# Side-chain changes in a minibinder against a DUF3301 domain-containing protein

The surface that the binder covers is mainly a helical stretch at the N-terminus of the target, a DUF3301 domain-containing protein from a Gammaproteobacteria bacterium. It runs from aliphatic side chains through an aromatic patch to charged residues, and adjoins a more polar region that includes strand and loop. The binder is a 70-residue minibinder that lays two helices against this surface.

Target sequence: MKILFAIVSLFAVVWYWQDSLRSRELALKKCRRLCEDHNVQFLDQSVHVARVRLGKTTRHNIFIRRFYAFEFSIGGVDRHHGVAVVSRDSMEYLSLLHPDGEIIEGSLPN

Starting binder: SEEIEKLRYKIDIKILTLTYKVINLLRNKGKMSEEEVEEKEEKIIFEIAELAKMMARLEELAAEEAAENN

This is the structural model for those sequences.
């Protein structure tokens, strides 16, 4: 009983960790691309998870949805905020709060 | 950032070490007394809890670093 509990617990923790690493890599890649497309400097050290939610799909019972906060710079010394939302398999929403107007890709999830 | 990278490395190592410990326990269970098995099981469970705490600490540090200069 205790060893079965340990195996299940270890598997769950490792799965969460691997999913977290994959999600972060996707967020960084997409955020960097969007910032390059709009000629702003992506501050990759600023990326952090602001919120974590569980989601459901018709085909999959559950998945983890992560809301990332990040920052970018236009002039090198200024900082502006952005939000990225990543599901297990894709970037669902990405926004830059640019002083000249919001730049949005995708649709904001519930 | 250096502290975060060090912690990520420590987490990766602990995952590998724990996986190995679980496998070894399963393979050697028949050679051990009931008391030895329970002791090792309890240690493994404790270390899994420590691993979960390390992951939570990493996320906390990442959030603190992002907020530090803003």

All structures and binding outcomes described here are computed predictions, not laboratory measurements. In each round, a script makes one change to the best design so far, called the incumbent, and the variant is compared with it.

## The aliphatic stretch of the target

Round 1 introduces E41W into the starting design, a change predicted to be damaging. Glu41, in the binder's helix 2, rests against target Lys2 and Ile3, whereas the tryptophan variant cannot be placed on the target with confidence. Glutamate offers a short carbon stem for packing and a negative charge that suits a neighbouring lysine. An indole ring removes that charge and may also be too bulky.

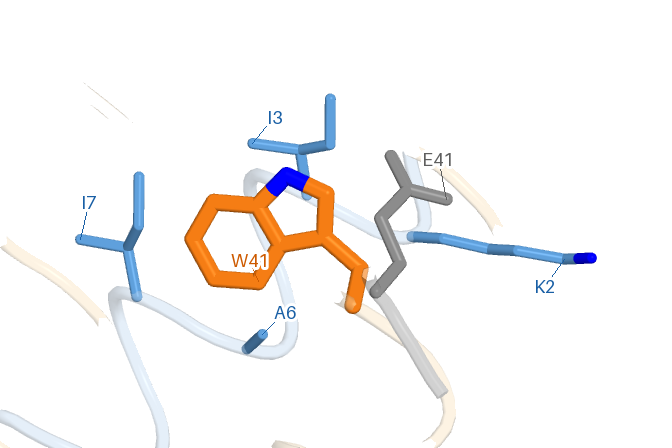
The E41W site with target Lys2, Ile3, Ala6 and Ile7, showing the old side chain in gray, the new one in orange and the target's residues in blue. Throughout, dashed lines are the polar contacts of just the one model drawn; the text follows the consensus of the predictions, so the two can differ.

With I48Y in round 2, the design is less likely to bind, by the model. Binder Ile48, also in helix 2, fits against target Ala6, Ser9 and Leu10, and no reliable complex emerges once it is replaced. A compact, nonpolar side chain plausibly matches this spot better than a long ring tipped with a hydroxyl.

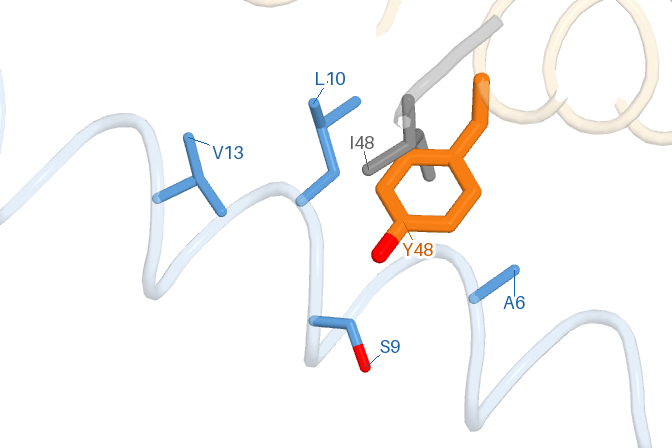
I48Y shown with target Ala6, Ser9, Leu10 and Val13.

The change in round 3, L25V, is predicted to be tolerated. Leucine and valine at this helix 1 position both lie against target Ile3, so the smaller aliphatic group seems sufficient. With no advantage to the variant, the starting design remains the incumbent.

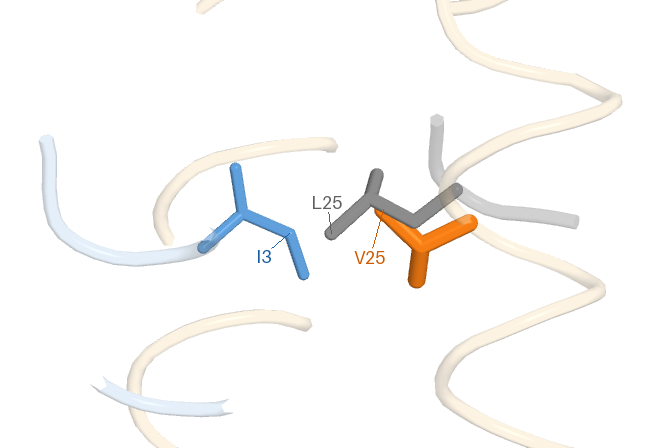
L25V beside target Ile3.

## The aromatic patch and the rim of the interface

Round 4 makes E59R and returns a predicted loss. Glu59, in binder helix 2, forms a hydrogen bond with target Tyr16, while the arginine variant has no well-defined binding position. Arginine is longer and oppositely charged, and either property could be unwelcome near a target surface that has arginines of its own. This change alone does not show whether the hydrogen bond matters.

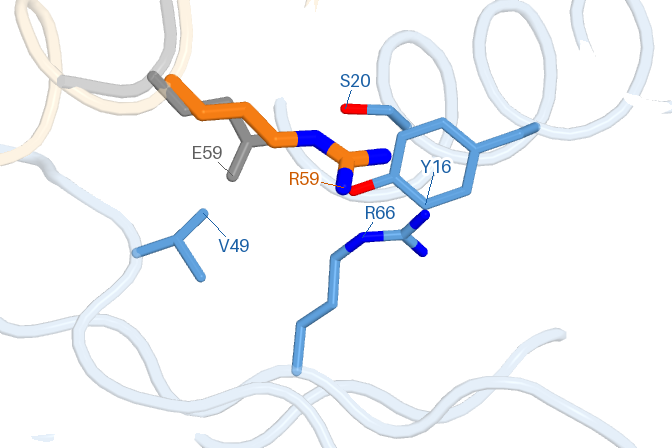
E59R laid onto the earlier design's pose, with target Tyr16, Ser20, Val49 and Arg66.

S1H, in round 5, is predicted to be damaging. Ser1 lies in a loop at the binder's N-terminus and makes no consistent contact with the target, yet the histidine variant yields no dependable complex. The contacts do not explain this result, and the change is discarded.

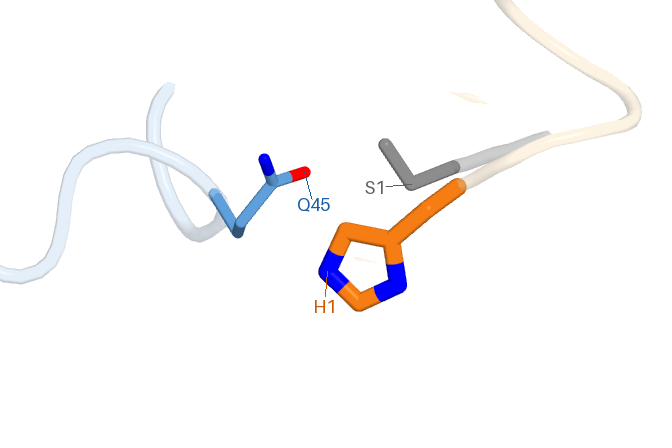
S1H laid onto the earlier design's pose, with target Gln45.

In round 6, D12N is predicted to be advantageous. Asp12 in binder helix 1 hydrogen-bonds to target Trp17, and asparagine keeps that bond with a side chain of nearly the same shape. The main difference is charge. A neutral amide may be cheaper than a carboxylate to withdraw from water beside a large nonpolar ring. The D12N design becomes the incumbent.

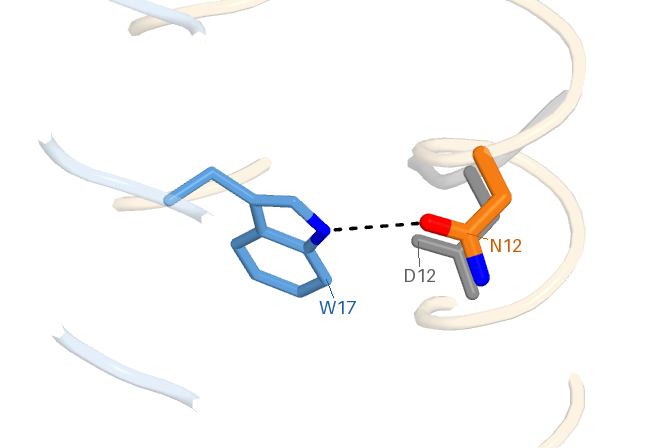
D12N beside target Trp17.

Round 7 tests E59P, which leaves the design about as likely to bind, by the model. The binder's hydrogen bond to target Tyr16 gives way to a glancing contact between proline and target Val49, and the backbone of binder Asn69 loses its hydrogen bond to target Arg79. Neither bond appears essential. The loss with E59R therefore more probably reflects arginine's length or charge than the removal of glutamate. The incumbent keeps Glu59.

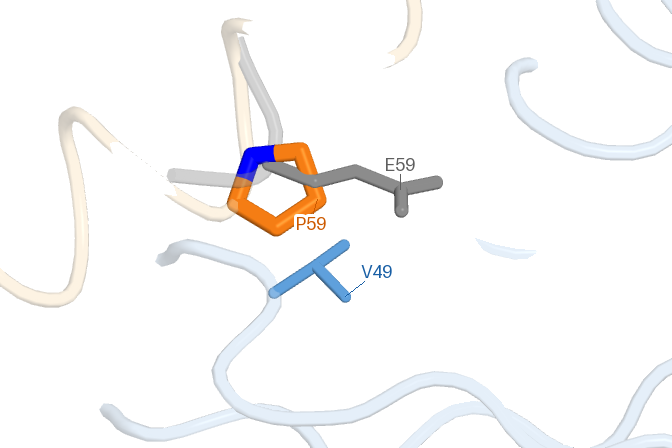
E59P with target Val49, the old binder laid onto the new pose.

N69Y follows in round 8, with neither a predicted gain nor a loss. Near the end of binder helix 2, the backbone hydrogen bond from Asn69 to target Arg79 is exchanged for tyrosine packing against target Ser46 and Glu71. Binder Ile45 also picks up a contact with target Lys2. This edge seems to accept either arrangement, and the change is not retained.

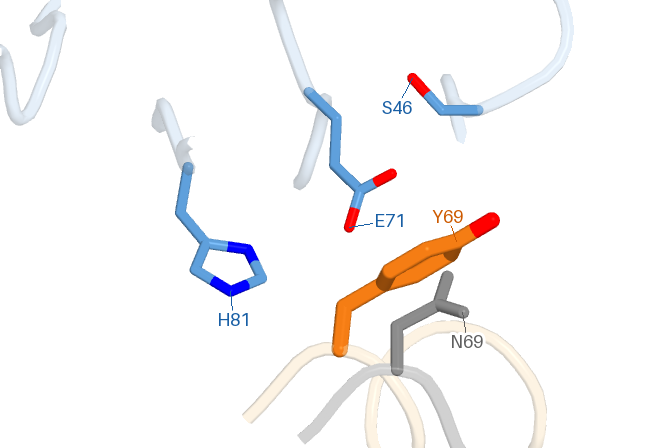
N69Y with target Ser46, Glu71 and His81, the old binder laid onto the new pose.

For round 9 the change is L26I, and it is predicted to be tolerated. In the incumbent, Leu26 of helix 1 leans on target Ile3, whereas isoleucine only grazes target Ile3 and Ile7. Close packing at this peripheral position apparently contributes little. Leu26 stays.

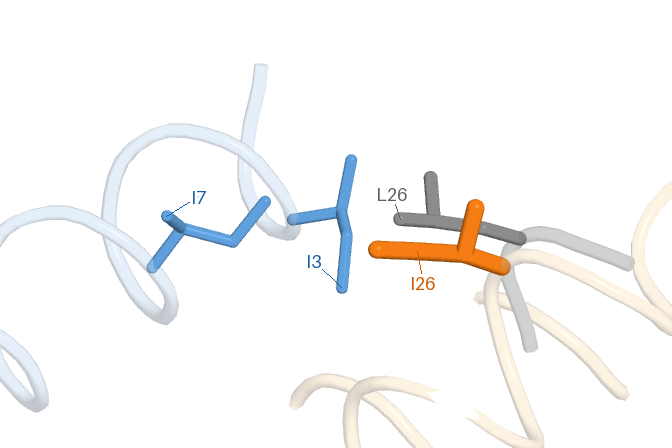
L26I shown with target Ile3 and Ile7.

R8Q, in round 10, brings a large predicted loss. Arg8 in binder helix 1 sits close to target Arg24, so a neutral glutamine might be expected to relieve repulsion. Instead, the variant has no credible placement on the target. Arginine's long stem and flat guanidinium group may supply packing that glutamine cannot, although the contacts leave the cause unsettled. Nearby like charges are evidently not enough to mark a residue for replacement.

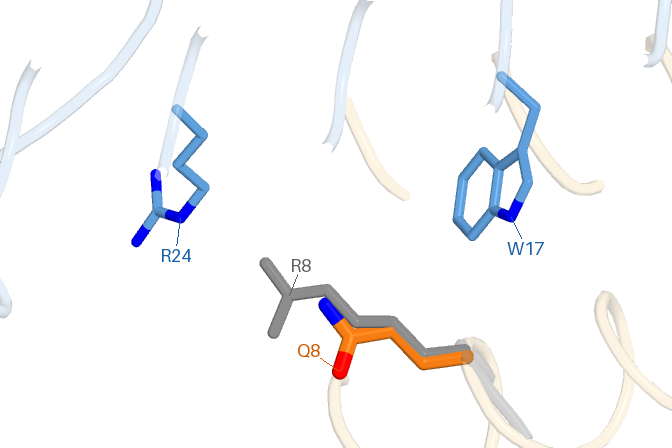
R8Q laid onto the earlier design's pose, with target Trp17 and Arg24.

## The contact face of binder helix 2

Round 11 applies L58V, making the design more likely to bind, by the model. Binder Leu58 presses against target Trp17, but the shorter valine has no persistent target contact, and the backbone hydrogen bond from binder Asn69 to target Arg79 also disappears. Lost contacts do not account for a gain, though the smaller side chain might ease crowding around the indole. The incumbent now carries D12N+L58V.

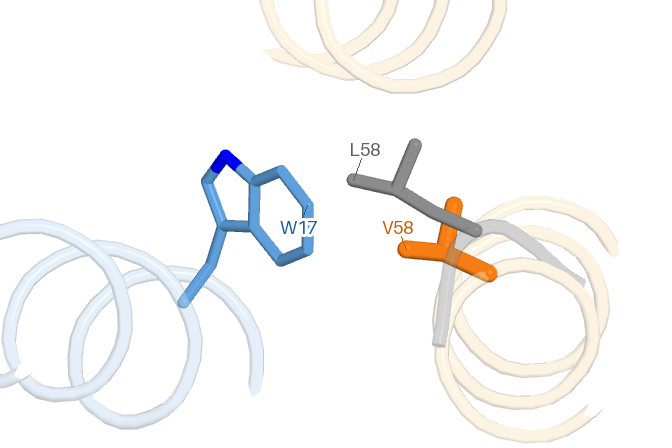
L58V beside target Trp17.

M55I is predicted to be tolerated in round 12. Binder Met55 spans target Val13 and Trp17, while isoleucine meets target Tyr16 and Trp17. Binder Glu59 additionally packs against target Tyr16. A medium-sized hydrophobic side chain can apparently serve here in more than one arrangement, and the incumbent is unchanged.

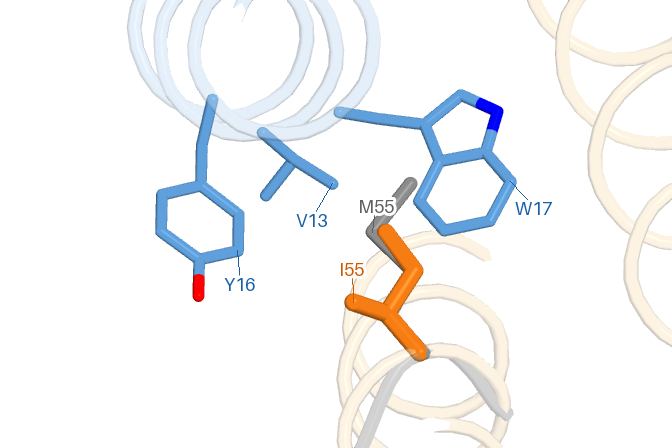
M55I among target Val13, Tyr16 and Trp17.

Round 13 repeats E59P, now on the D12N+L58V incumbent, and the prediction is neutral. Proline once more gives up the hydrogen bond to target Tyr16 and just brushes target Val49, while binder Val58 comes into contact with target Trp17. Agreement in both backgrounds strengthens the inference that the Tyr16 bond is dispensable. Proline confers no advantage, however, and is not carried forward.

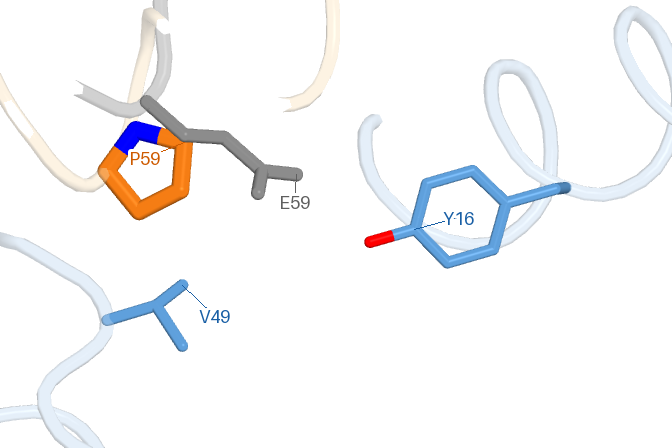
E59P shown with target Tyr16 and Val49.

In round 14, I48K is predicted to be severely damaging. Binder Ile48 covers target Ala6, Ser9 and Leu10, and with lysine in its place the model finds no convincing complex. Lysine would bring a charge into a largely nonpolar contact with no acidic partner. Together with I48Y, this suggests that the site disfavors long side chains with polar ends.

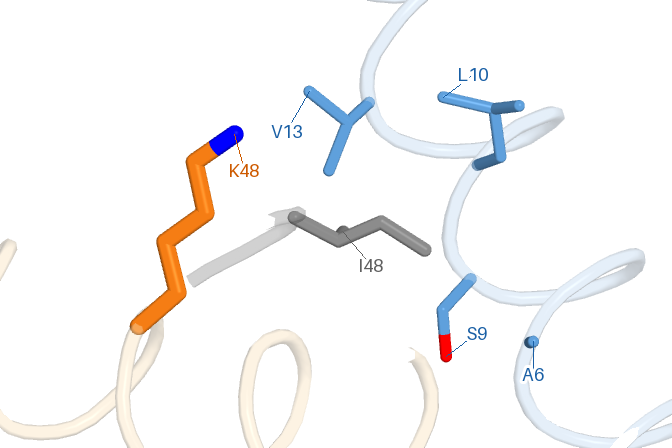
I48K laid onto the earlier design's pose, with target Ala6, Ser9, Leu10 and Val13.

The M55W variant of round 15 is much less likely to bind, by the model. The packing of binder Met55 against target Val13 and Trp17 is replaced by an arrangement too uncertain to interpret. Since isoleucine is accepted here, hydrophobicity alone seems insufficient, and the rigid indole probably needs more room than the target's aromatic residues leave.

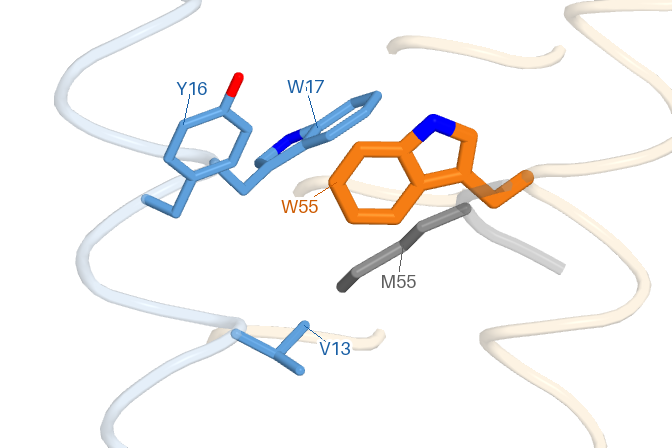
M55W among target Val13, Tyr16 and Trp17.

Round 16 introduces A62Y, for a large predicted gain. Binder Ala62 makes only marginal contact with target His48, whereas tyrosine reaches target Arg24, packing against it and forming a hydrogen bond. Tyrosine suits arginine because it combines a flat packing surface with a hydroxyl that can accept such a bond.

The surrounding contacts shift too. Binder Arg8 no longer lies against target Arg24, which removes that close pairing of positive charges. Binder Val58 packs against target Trp17, binder Ala66 meets target Ser46, and the backbone of binder Asn69 regains its bond to target Arg79. The gain may reflect both the direct contact and this wider settling. The incumbent becomes D12N+L58V+A62Y.

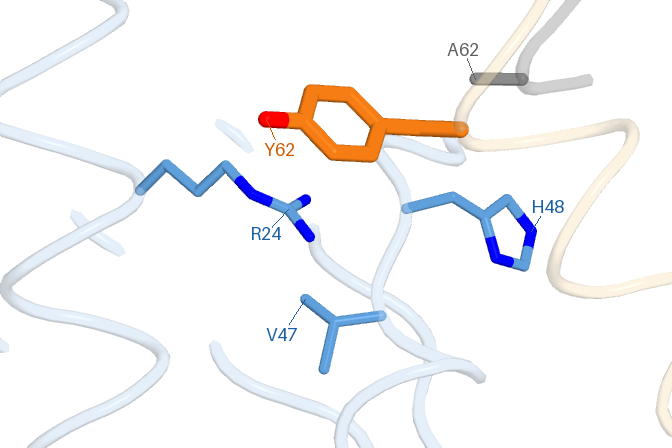
A62Y shown with target Arg24, Val47 and His48.

## The two ends of the interface

V22L, in round 17, is predicted to be tolerated. Val22 in binder helix 1 rests on target Ile7, and leucine extends this contact to target Ala6. The site appears to have room for a somewhat larger aliphatic group without rewarding it, so Val22 is kept.

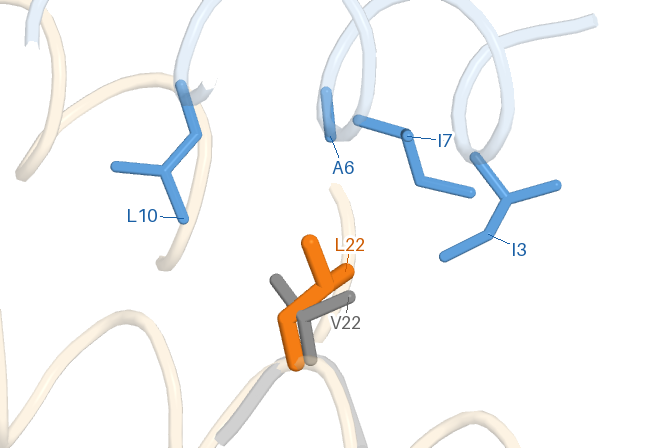
V22L with target Ile3, Ala6, Ile7 and Leu10.

Round 18 makes E41K, and the design is far less likely to bind, by the model. Lysine still packs against target Lys2 and Ile3, as binder Glu41 does, but neighbouring binder Glu42 loses its salt bridge to target Lys2. The added positive charge plausibly repels the target's lysine and disrupts that pairing. Both E41W and E41K remove the acid, so a preference for negative charge here would fit both losses.

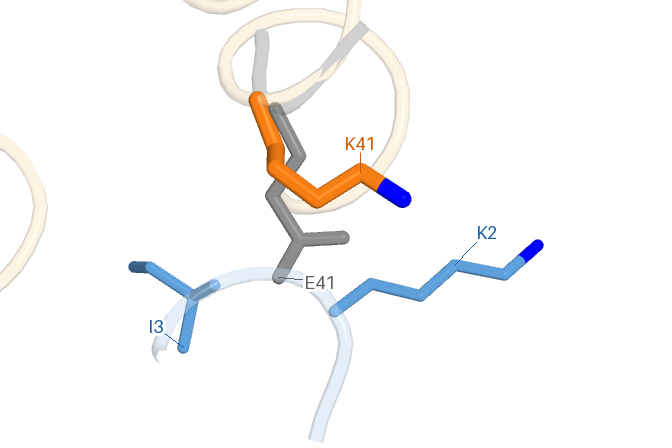
E41K beside target Lys2 and Ile3.

With E65P, round 19 gives a large predicted loss. Glu65 in binder helix 2 lies against target Gln45, and proline keeps no stable target contact. Binder Ala66 parts from target Ser46, and in helix 1, Asn12 loses its hydrogen bond and Ile15 its packing with target Trp17. A new hydrogen bond from binder Glu59 to target Ser20 does not compensate. Proline lacks the backbone NH that a helix uses, so it may distort helix 2 and shift the whole binder. Its acceptance at position 59 shows that any such cost depends on location.

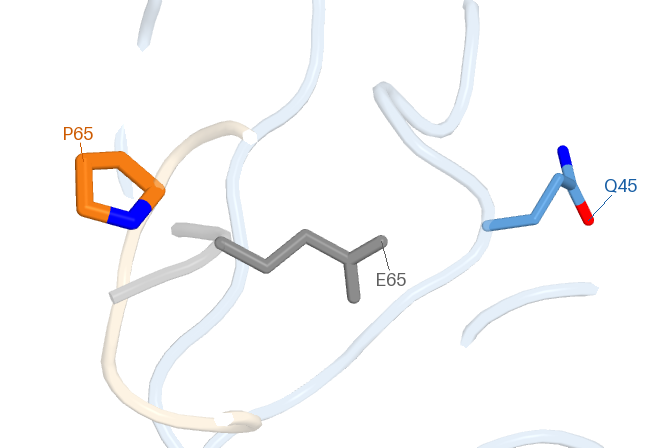
E65P beside target Gln45.

## What the target asks of a binder

The best design overall is D12N+L58V+A62Y. It has a confidently modelled interface and is much more likely to bind than the starting design, by the model.

Final binder: SEEIEKLRYKINIKILTLTYKVINLLRNKGKMSEEEVEEKEEKIIFEIAELAKMMARVEELYAEEAAENN

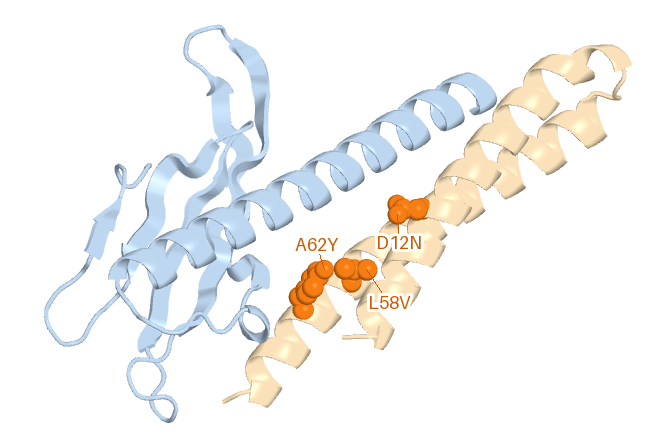
The whole final complex, with the target in pale blue, the binder in pale orange and the side chains that differ from the start as orange spheres.

The predictions favor a close-fitting hydrophobic face along the target's N-terminal helical stretch. Binder Leu18, Val22, Leu25, Ile45, Ile48 and Leu51 cover its aliphatic part. Of those varied, position 48 is the most demanding, preferring isoleucine to tyrosine or lysine, while positions 22 and 25, like nearby 26, accept conservative aliphatic changes. Opposite target Lys2, the model favors keeping the acidic pair of binder Glu41 and Glu42.

Target Trp17 is a focus of the modelled interface, surrounded by binder Arg8, Ile11, Asn12, Ile15, Met55 and Val58. The preferences here are a neutral hydrogen-bonding amide at 12, methionine or isoleucine at 55, and valine over leucine at 58. Arginine is preferred to glutamine at 8, although that comparison precedes the arrival of Tyr62. The largest predicted gain comes from tyrosine at binder position 62, where it can both pack against and hydrogen-bond to target Arg24.

The predictions argue against large aromatic rings at binder positions 41, 48 and 55, positive charge at 41, 48 and 59, proline at 65 and, for reasons unexplained, histidine at 1. Extra contact alone brings no predicted benefit at 22 or 69. What the model favors is a side chain whose size and charge match the part of the target it faces.